# Strand and Helix Against a Ribosomal Protein: A Worked Example in Binder Design

The target is the small ribosomal subunit protein eS6 from an unclassified member of the Halobacteriales. The binder is a minibinder of 63 residues. All structures and binding effects here are computed, and none has been tested in the laboratory.

Target sequence: MAEFTVAVSDPEDGTTYQVDVSDQDANRFIGREIGEEVDGNAVGLEGYTLEITGGSDDAGRPMREDVRGADLQSVLLEGGTGFNPNRDGEGKRVTVRGREVGDATRQINAVVADRGDTPVADLLGDEA

Starting design: DGRRVKRIIRAKPEIEGDTYTFTLYNVKIESEKDLQQLYNQFADNFRKESKKKDATFKLIIKQ

Here is the predicted structure of the unmutated complex.
Amino acid sequence: MAEFTVAVSDPEDGTTYQVDVSDQDANRFIGREIGEEVDGNAVGLEGYTLEITGGSDDAGRPMREDVRGADLQSVLLEGGTGFNPNRDGEGKRVTVRGREVGDATRQINAVVADRGDTPVADLLGDEA
Amino acid sequence: DGRRVKRIIRAKPEIEGDTYTFTLYNVKIESEKDLQQLYNQFADNFRKESKKKDATFKLIIKQ
Repeated sequence: MAEFTVAVSDPEDGTTYQVDVSDQDANRFIGREIGEEVDGNAVGLEGYTLEITGGSDDAGRPMREDVRGADLQSVLLEGGTGFNPNRDGEGKRVTVRGREVGDATRQINAVVADRGDTPVADLLGDEA
Repeated sequence: DGRRVKRIIRAKPEIEGDTYTFTLYNVKIESEKDLQQLYNQFADNFRKESKKKDATFKLIIKQ
């Protein structure tokens, strides 16, 4: 039922693994929010803990930590990289997804938060 | 059981001031949506290290 890609970044060596997960493994992310931790077993990283940093739905709409829930919302944004809704000037209405992983999620972005004893490359493979 | 490593990407950011630049080699981009999602992946995963409201993330694709 649930199926999406988890992009796991290992900051130690700058490697990102894009791991397709489904069913039981994918269900471990449902209901979690940006900023929460997930057991690394969900992506094959036994002994690791991952932190959710973001994600997107099947239309590519990004999740935002400052939007609650798992549903779409239209928000008024100003500027490019950061945004400050109190700033005068031009605003742009955009549709974003809330911070909670739900049925519409297709990609989850995560980083290694706590490392296990086995190197990531040994658990997920190393093609370099 | 339901897991598969789809792609492995190696890129550490080059940091210059408030700009984080990721250079990817030989990564196939299928669409503008794919490019945007890849950009967001790197920005999201390294946002904590930036800790700056106005950090700029750049993605460079090289063949």

## The starting design and how it sits

The binder meets the target with two elements. Its first strand, R3 to A11, runs beside a target strand and pairs with it backbone to backbone at G14, T16, Q18 and D20, while G2 just before it pairs with S22. At one end of the strand, R3 forms a salt bridge with the target's D25; further along, V5 packs on L124 and I8 on Y17 and E127.

The second element is the binder's first helix. K33 and Q37 sit near the target loop D57 to G60, with Q37 hydrogen-bonded to S56. Q41, D44 and N45 cover a polar patch that includes Q18, T53 and N109, and K48 forms a salt bridge with E51.

## Trial 1: K6H + I9T

Both swaps fall on the pairing strand. Together they are computed to be strongly unfavorable, so the starting design remains the best design so far. K6 pairs with Q18 through its backbone and rests on Q18 and D20; I9 pairs with T16. With H6 and T9, the model finds no dependable placement, so no new contacts can be read. One possible reason is that histidine and threonine suit a strand built around lysine and isoleucine less well, but the two effects cannot be separated.

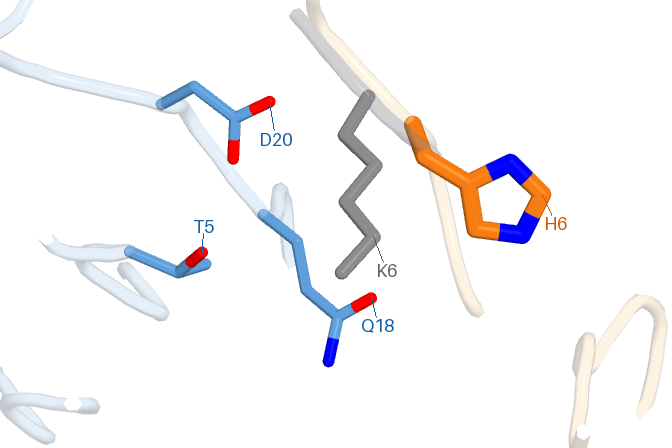
Close-up of K6H, with the old side chain gray, the new one orange, and target residues T5, Q18 and D20 blue. Only one of the repeated predictions is pictured each time, with dashes for its possible hydrogen bonds; the text follows the consensus of the predictions, so the two can differ.

## Trial 2: G2Y + R7H + I9H + Q41H

Three swaps lie at or near the pairing strand and one on the helix. Predicted binding is greatly reduced, and the best design so far stands. Before the change, G2 pairs with S22, R7 hydrogen-bonds Q18, I9 pairs with T16, and Q41 reaches Q18 while packing on A7 and N109. Afterward the predicted complex is too uncertain to interpret. Four bulky or aromatic rings may crowd a closely fitted surface, though no single swap can be blamed.

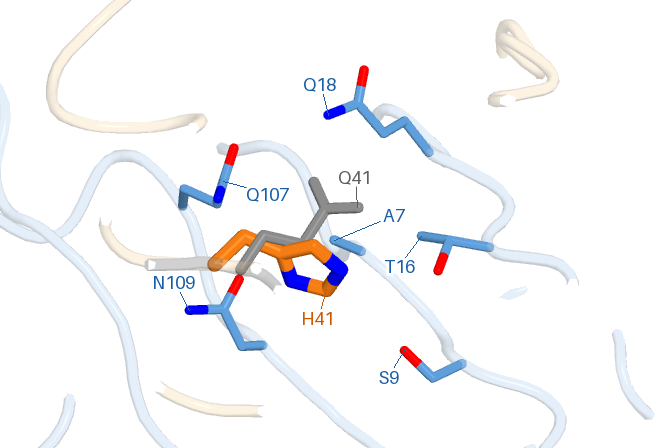
Close-up of Q41H, with target residues A7, S9, T16, Q18, Q107 and N109.

## Trial 3: R3Q + R4E + K48H + T56D

Here two swaps sit on the strand, one on the helix, and one at T56, which is away from the target. Predicted binding is essentially unchanged, so nothing is carried forward. Q3 gives up the salt bridge with D25 but hydrogen-bonds it instead, and also bonds the backbone of N41, A42 and G44. E4 keeps the backbone pairing with D20. H48 exchanges a salt bridge with E51 for a hydrogen bond. The likely reason for the even result is that polar contacts replace the charged ones that are lost.

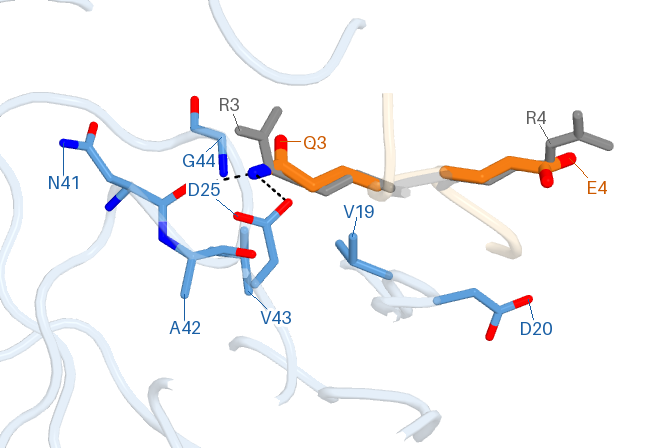
Close-up of R3Q and R4E, with target residues V19, D20, D25, N41, A42, V43 and G44.

## Trial 4: V5L + K53G

V5 is on the strand; K53 is in a loop with no steady target contact. The pair leaves predicted binding about where it was, and the best design so far is kept. V5 packs on L124, whereas L5 packs on Y17. One apolar side chain replaces another, which plausibly explains the small effect. G53 touches nothing on the target, just as K53 did.

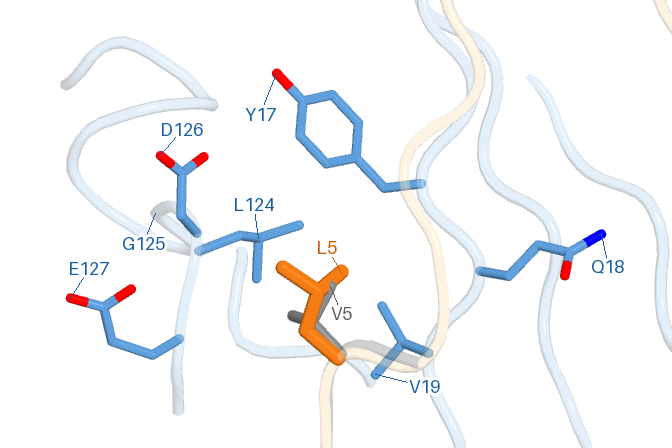
Close-up of V5L, with target residues Y17, Q18, V19, L124, G125, D126, E127.

## Trial 5: R7N + I8Y + I9Y + A55M

Three neighboring strand residues change, along with A55 in a distant loop. Predicted binding is reduced, and the design is not adopted. R7 had bonded Q18, I8 had packed on Y17 and E127, and I9 had paired with T16. None of these contacts can be traced in the variant, whose modeled position is unreliable. Two large tyrosines side by side may fit poorly where isoleucines sat, but the bundle does not isolate them.

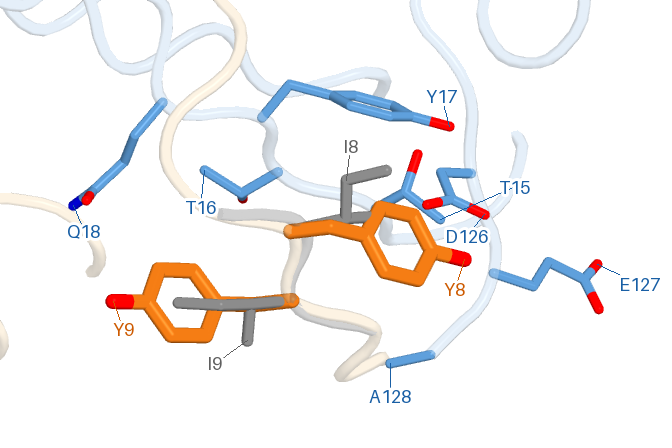
Close-up of I8Y and I9Y, with target residues T15, T16, Y17, Q18, D126, E127 and A128.

## Trial 6: G2I + F46R

G2 precedes the strand, and F46 lies on the helix, only grazing S9. The outcome is a predicted tie, so neither swap is kept. I2 loses the hydrogen bonds with S22, and R46 finds no steady partner. Elsewhere, the backbone of Q37 bonds Q107 and Q41 packs on T16. These gains may offset the loss at S22.

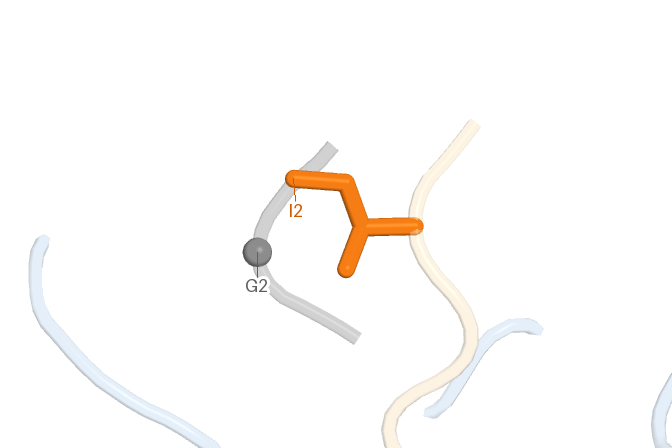
G2I, with the old binder laid onto the new pose; no target residue is close enough to be drawn.

## Trial 7: R3Y + N40I

One swap is at the start of the strand, the other on the helix. Predicted binding is improved, and both Y3 and I40 are carried forward. R3 had a salt bridge with D25 and packed on V43 and G44; Y3 gives up the charge and packs on V19, V43 and G44. N40 had made only marginal contact with P62 and N109, while I40 packs on P62. Greater apolar contact is a reasonable explanation, but the credit is shared. K33 also gains a salt bridge with D58.

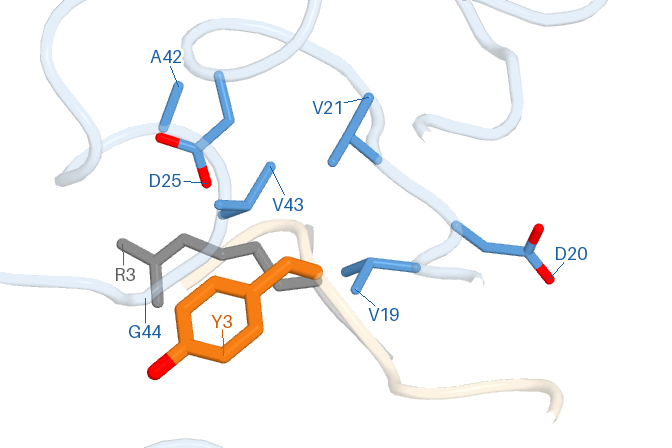
Close-up of R3Y, with target residues V19, D20, V21, D25, A42, V43 and G44.

## Trial 8: G2M + D44G

These swaps touch both elements, the residue before the strand and the middle of the helix. They are computed to be highly unfavorable, and the best design so far is retained. G2 bonds S22 and D25 through its backbone. D44 bonds N109 and the backbone of G55, and packs on T53 and G54. Glycine has no side chain to replace those contacts, which may matter here, but the variant has no trustworthy pose and M2 changed at the same time.

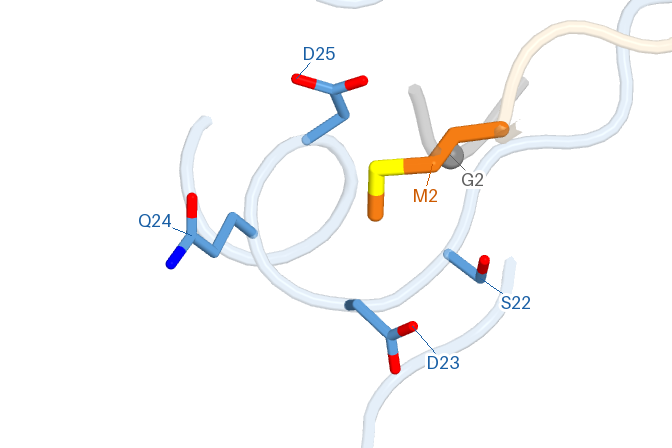
Close-up of G2M, with target residues S22, D23, Q24 and D25.

## Trial 9: K33L + K48E

Both swaps are on the helix, near its two ends. Predicted binding is improved, and L33 and E48 join the best design so far. K33 had a salt bridge with D58; L33 instead packs on D58 and A59. K48 had a salt bridge with E51, and E48 makes no steady contact. Q41 gains a hydrogen bond to Q107. Because two salt bridges vanish, the contacts alone do not explain the gain.

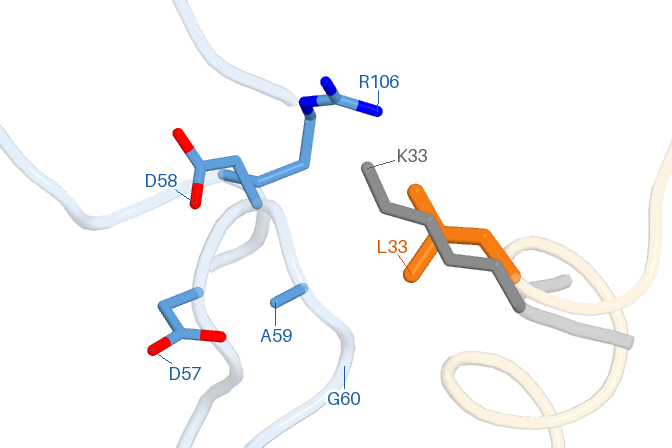
Close-up of K33L, with target residues D57, D58, A59, G60 and R106.

## Trial 10: Y3R + R7I + L33K + Q37L

Two strand swaps and two helix swaps are made, with positions 3 and 33 returning to their starting residues. Predicted binding falls sharply, and none is kept. R3 regains the salt bridge with D25, I7 keeps its pairing with Q18 but loses the side-chain hydrogen bond, and K33 bonds the backbone of D58. L37 loses the hydrogen bonds that Q37 made to S56 and the backbone of D57. Placing apolar side chains opposite polar partners may contribute, though the four effects remain tangled.

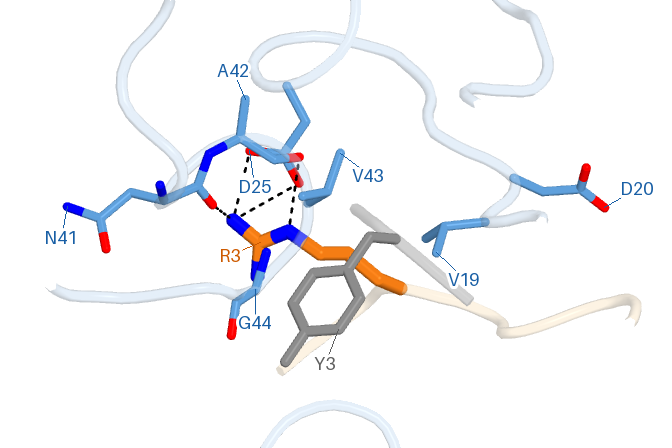
Close-up of Y3R, with target residues V19, D20, D25, N41, A42, V43 and G44.

## Trial 11: G2K + Y3R

Two adjacent residues change at the start of the strand. Predicted binding is unchanged for practical purposes, and the best design so far holds. K2 leaves S22 and D25 and packs on L123, L124 and G125. R3 has no steady contact, whereas Y3 had packed on V19, V43 and G44. The new contacts of K2 may compensate for what is lost.

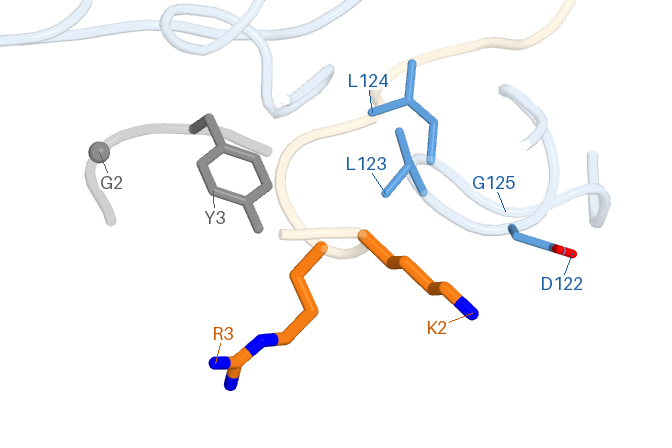
Close-up of Y3R and G2K, with the old binder laid onto the new pose and target residues D122, L123, L124 and G125.

## Trial 12: Y3E + L33V

One swap is on the strand and one on the helix. The computed effect is close to neutral, so neither is adopted. E3 loses the packing of Y3, and V33 keeps contact with A59 but not D58. G2 also loses its pairing with S22. In return, R4 forms a salt bridge with D25 and Q41 packs on T16, which may balance the account.

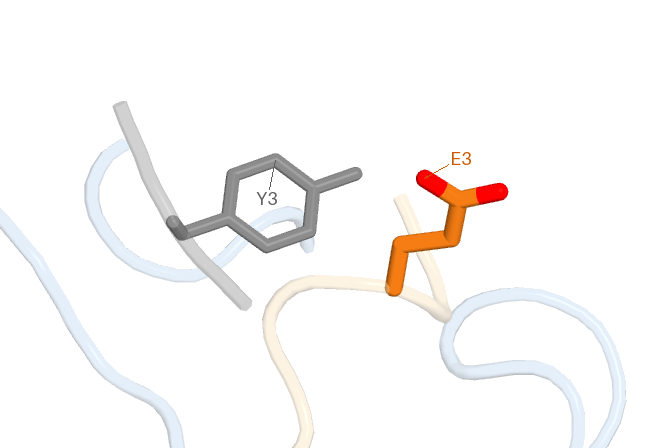
Y3E, with the old binder laid onto the new pose; no target residue is close enough to be drawn.

## Trial 13: G2L + Q41A

The swaps fall before the strand and in the middle of the helix. Predicted binding is severely reduced, and the best design so far is unchanged. Q41 hydrogen-bonds Q18 and Q107 and packs on A7 and N109. Alanine is too short and apolar to make those hydrogen bonds, a plausible part of the loss. L2 changed too, however, and the model cannot place the variant with confidence.

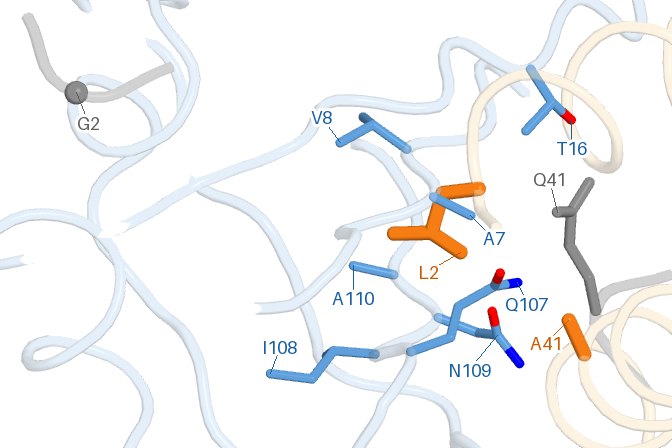
Close-up of G2L and Q41A, with the variant laid onto the earlier design's pose and target residues A7, V8, T16, Q107, I108, N109 and A110.

## Trial 14: F42H + D44T

Both swaps are on the helix, but only D44 touches the target. The pair is computed to be unfavorable and is set aside. D44 bonds T53, N109 and the backbone of G55; T44 only packs on T53. Losing a charged side chain that has several polar partners is the likeliest reason. A new salt bridge from R10 to D126 does not make up for it, and F42H, without contacts before or after, cannot be judged separately.

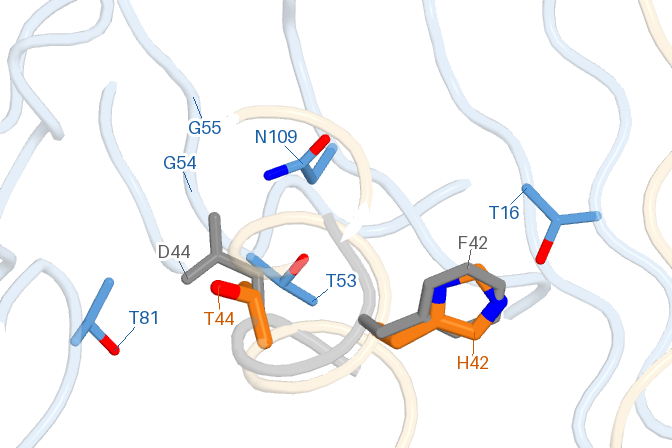
Close-up of D44T and F42H, with target residues T16, T53, G54, G55, T81 and N109.

## Trial 15: D1S + Q36R + F46Y + E49I

The first swap is at the binder's leading end, and the other three are on the helix. Predicted binding is improved, and all four are carried forward. S1, like D1, makes only slight contact with D25, and Y46 touches nothing steadily. R36 moves its hydrogen bond from the backbone of G60 to that of A59 while still packing on G60. I49 packs on P11 and V111, where E49 had no contact. That added apolar contact may help, but the gain belongs to the group.

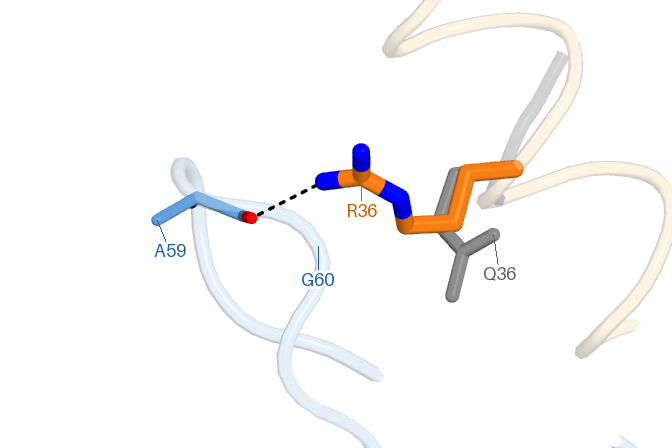
Close-up of Q36R, with target residues A59 and G60.

## Trial 16: F42H + Q37Y

Both swaps are on the helix: Q37 faces the target, F42 does not. Predicted binding is markedly reduced, and the best design so far remains in place. Q37 bonds S56 and the backbone of D57. Tyrosine is larger and may not fit as glutamine does, but the variant's pose is too unsure to show what Y37 does, and F42H may share the blame.

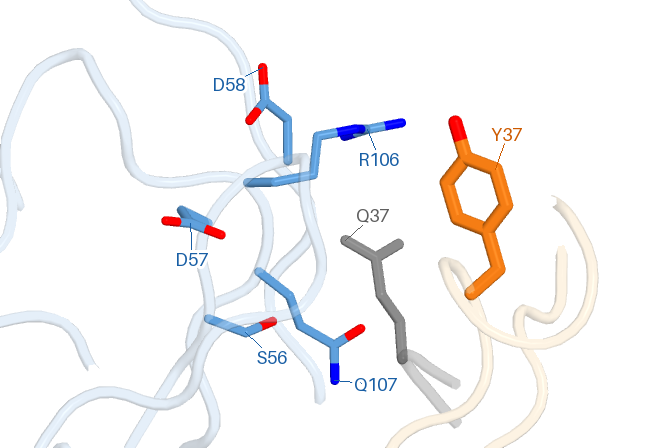
Close-up of Q37Y, with target residues S56, D57, D58, R106 and Q107.

## The overall best design

The overall best is the design from trial 15, which combines D1S, R3Y, K33L, Q36R, N40I, F46Y, K48E and E49I. Its predicted binding is much improved over the starting design, with a confidently modeled interface.

Final design: SGYRVKRIIRAKPEIEGDTYTFTLYNVKIESELDLRQLYIQFADNYREISKKKDATFKLIIKQ

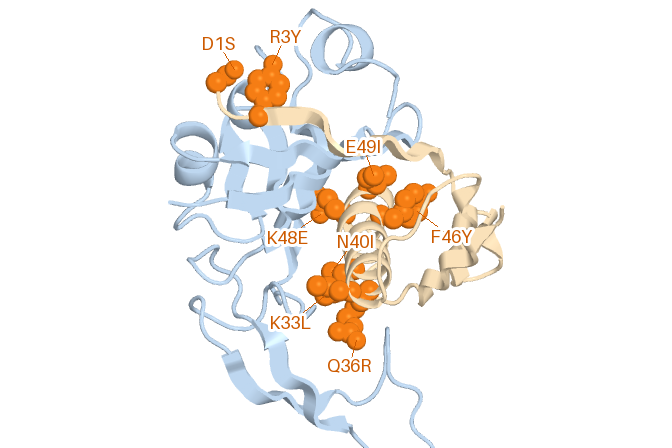
The whole final complex, target pale blue and binder pale orange, with side chains that differ from the start shown as orange spheres.

## What this target wants from a binder

The predictions favor a strand that pairs with the target from G14 to S22. Keeping K6, R7, I8 and I9 looks prudent: every bundle that altered one of them lost ground, though none isolates a single position. Position 5 accepts either valine or leucine. Position 3 is tolerant: tyrosine came in with a gain, yet arginine and glutamate in its place, each with a partner swap, made little difference. G2 is ambiguous, since isoleucine and lysine were neutral, while the other replacements appeared only in losing bundles.

On the helix, the polar patch favors polar side chains that can hydrogen-bond: Q37 toward S56 and D57, Q41 toward Q18 and Q107, D44 toward T53, G55 and N109. Every replacement tried at these three positions came with a predicted loss, always alongside other swaps. N45, which bonds S9, T53 and the backbone of A7 and A110, was never varied, so its importance is only inferred.

Around this patch, apolar side chains seem welcome where they meet apolar or loop surface: L33 on A59, I40 on P62, I49 on P11 and V111. Each arrived in a favorable bundle, so its own share is unknown. Position 48 is a caution against reading charge too simply, because glutamate came in with a gain despite lying near the target's E51. What to avoid, on this evidence, is disturbing the central strand or trading away the helix's polar side chains at positions 37, 41 and 44.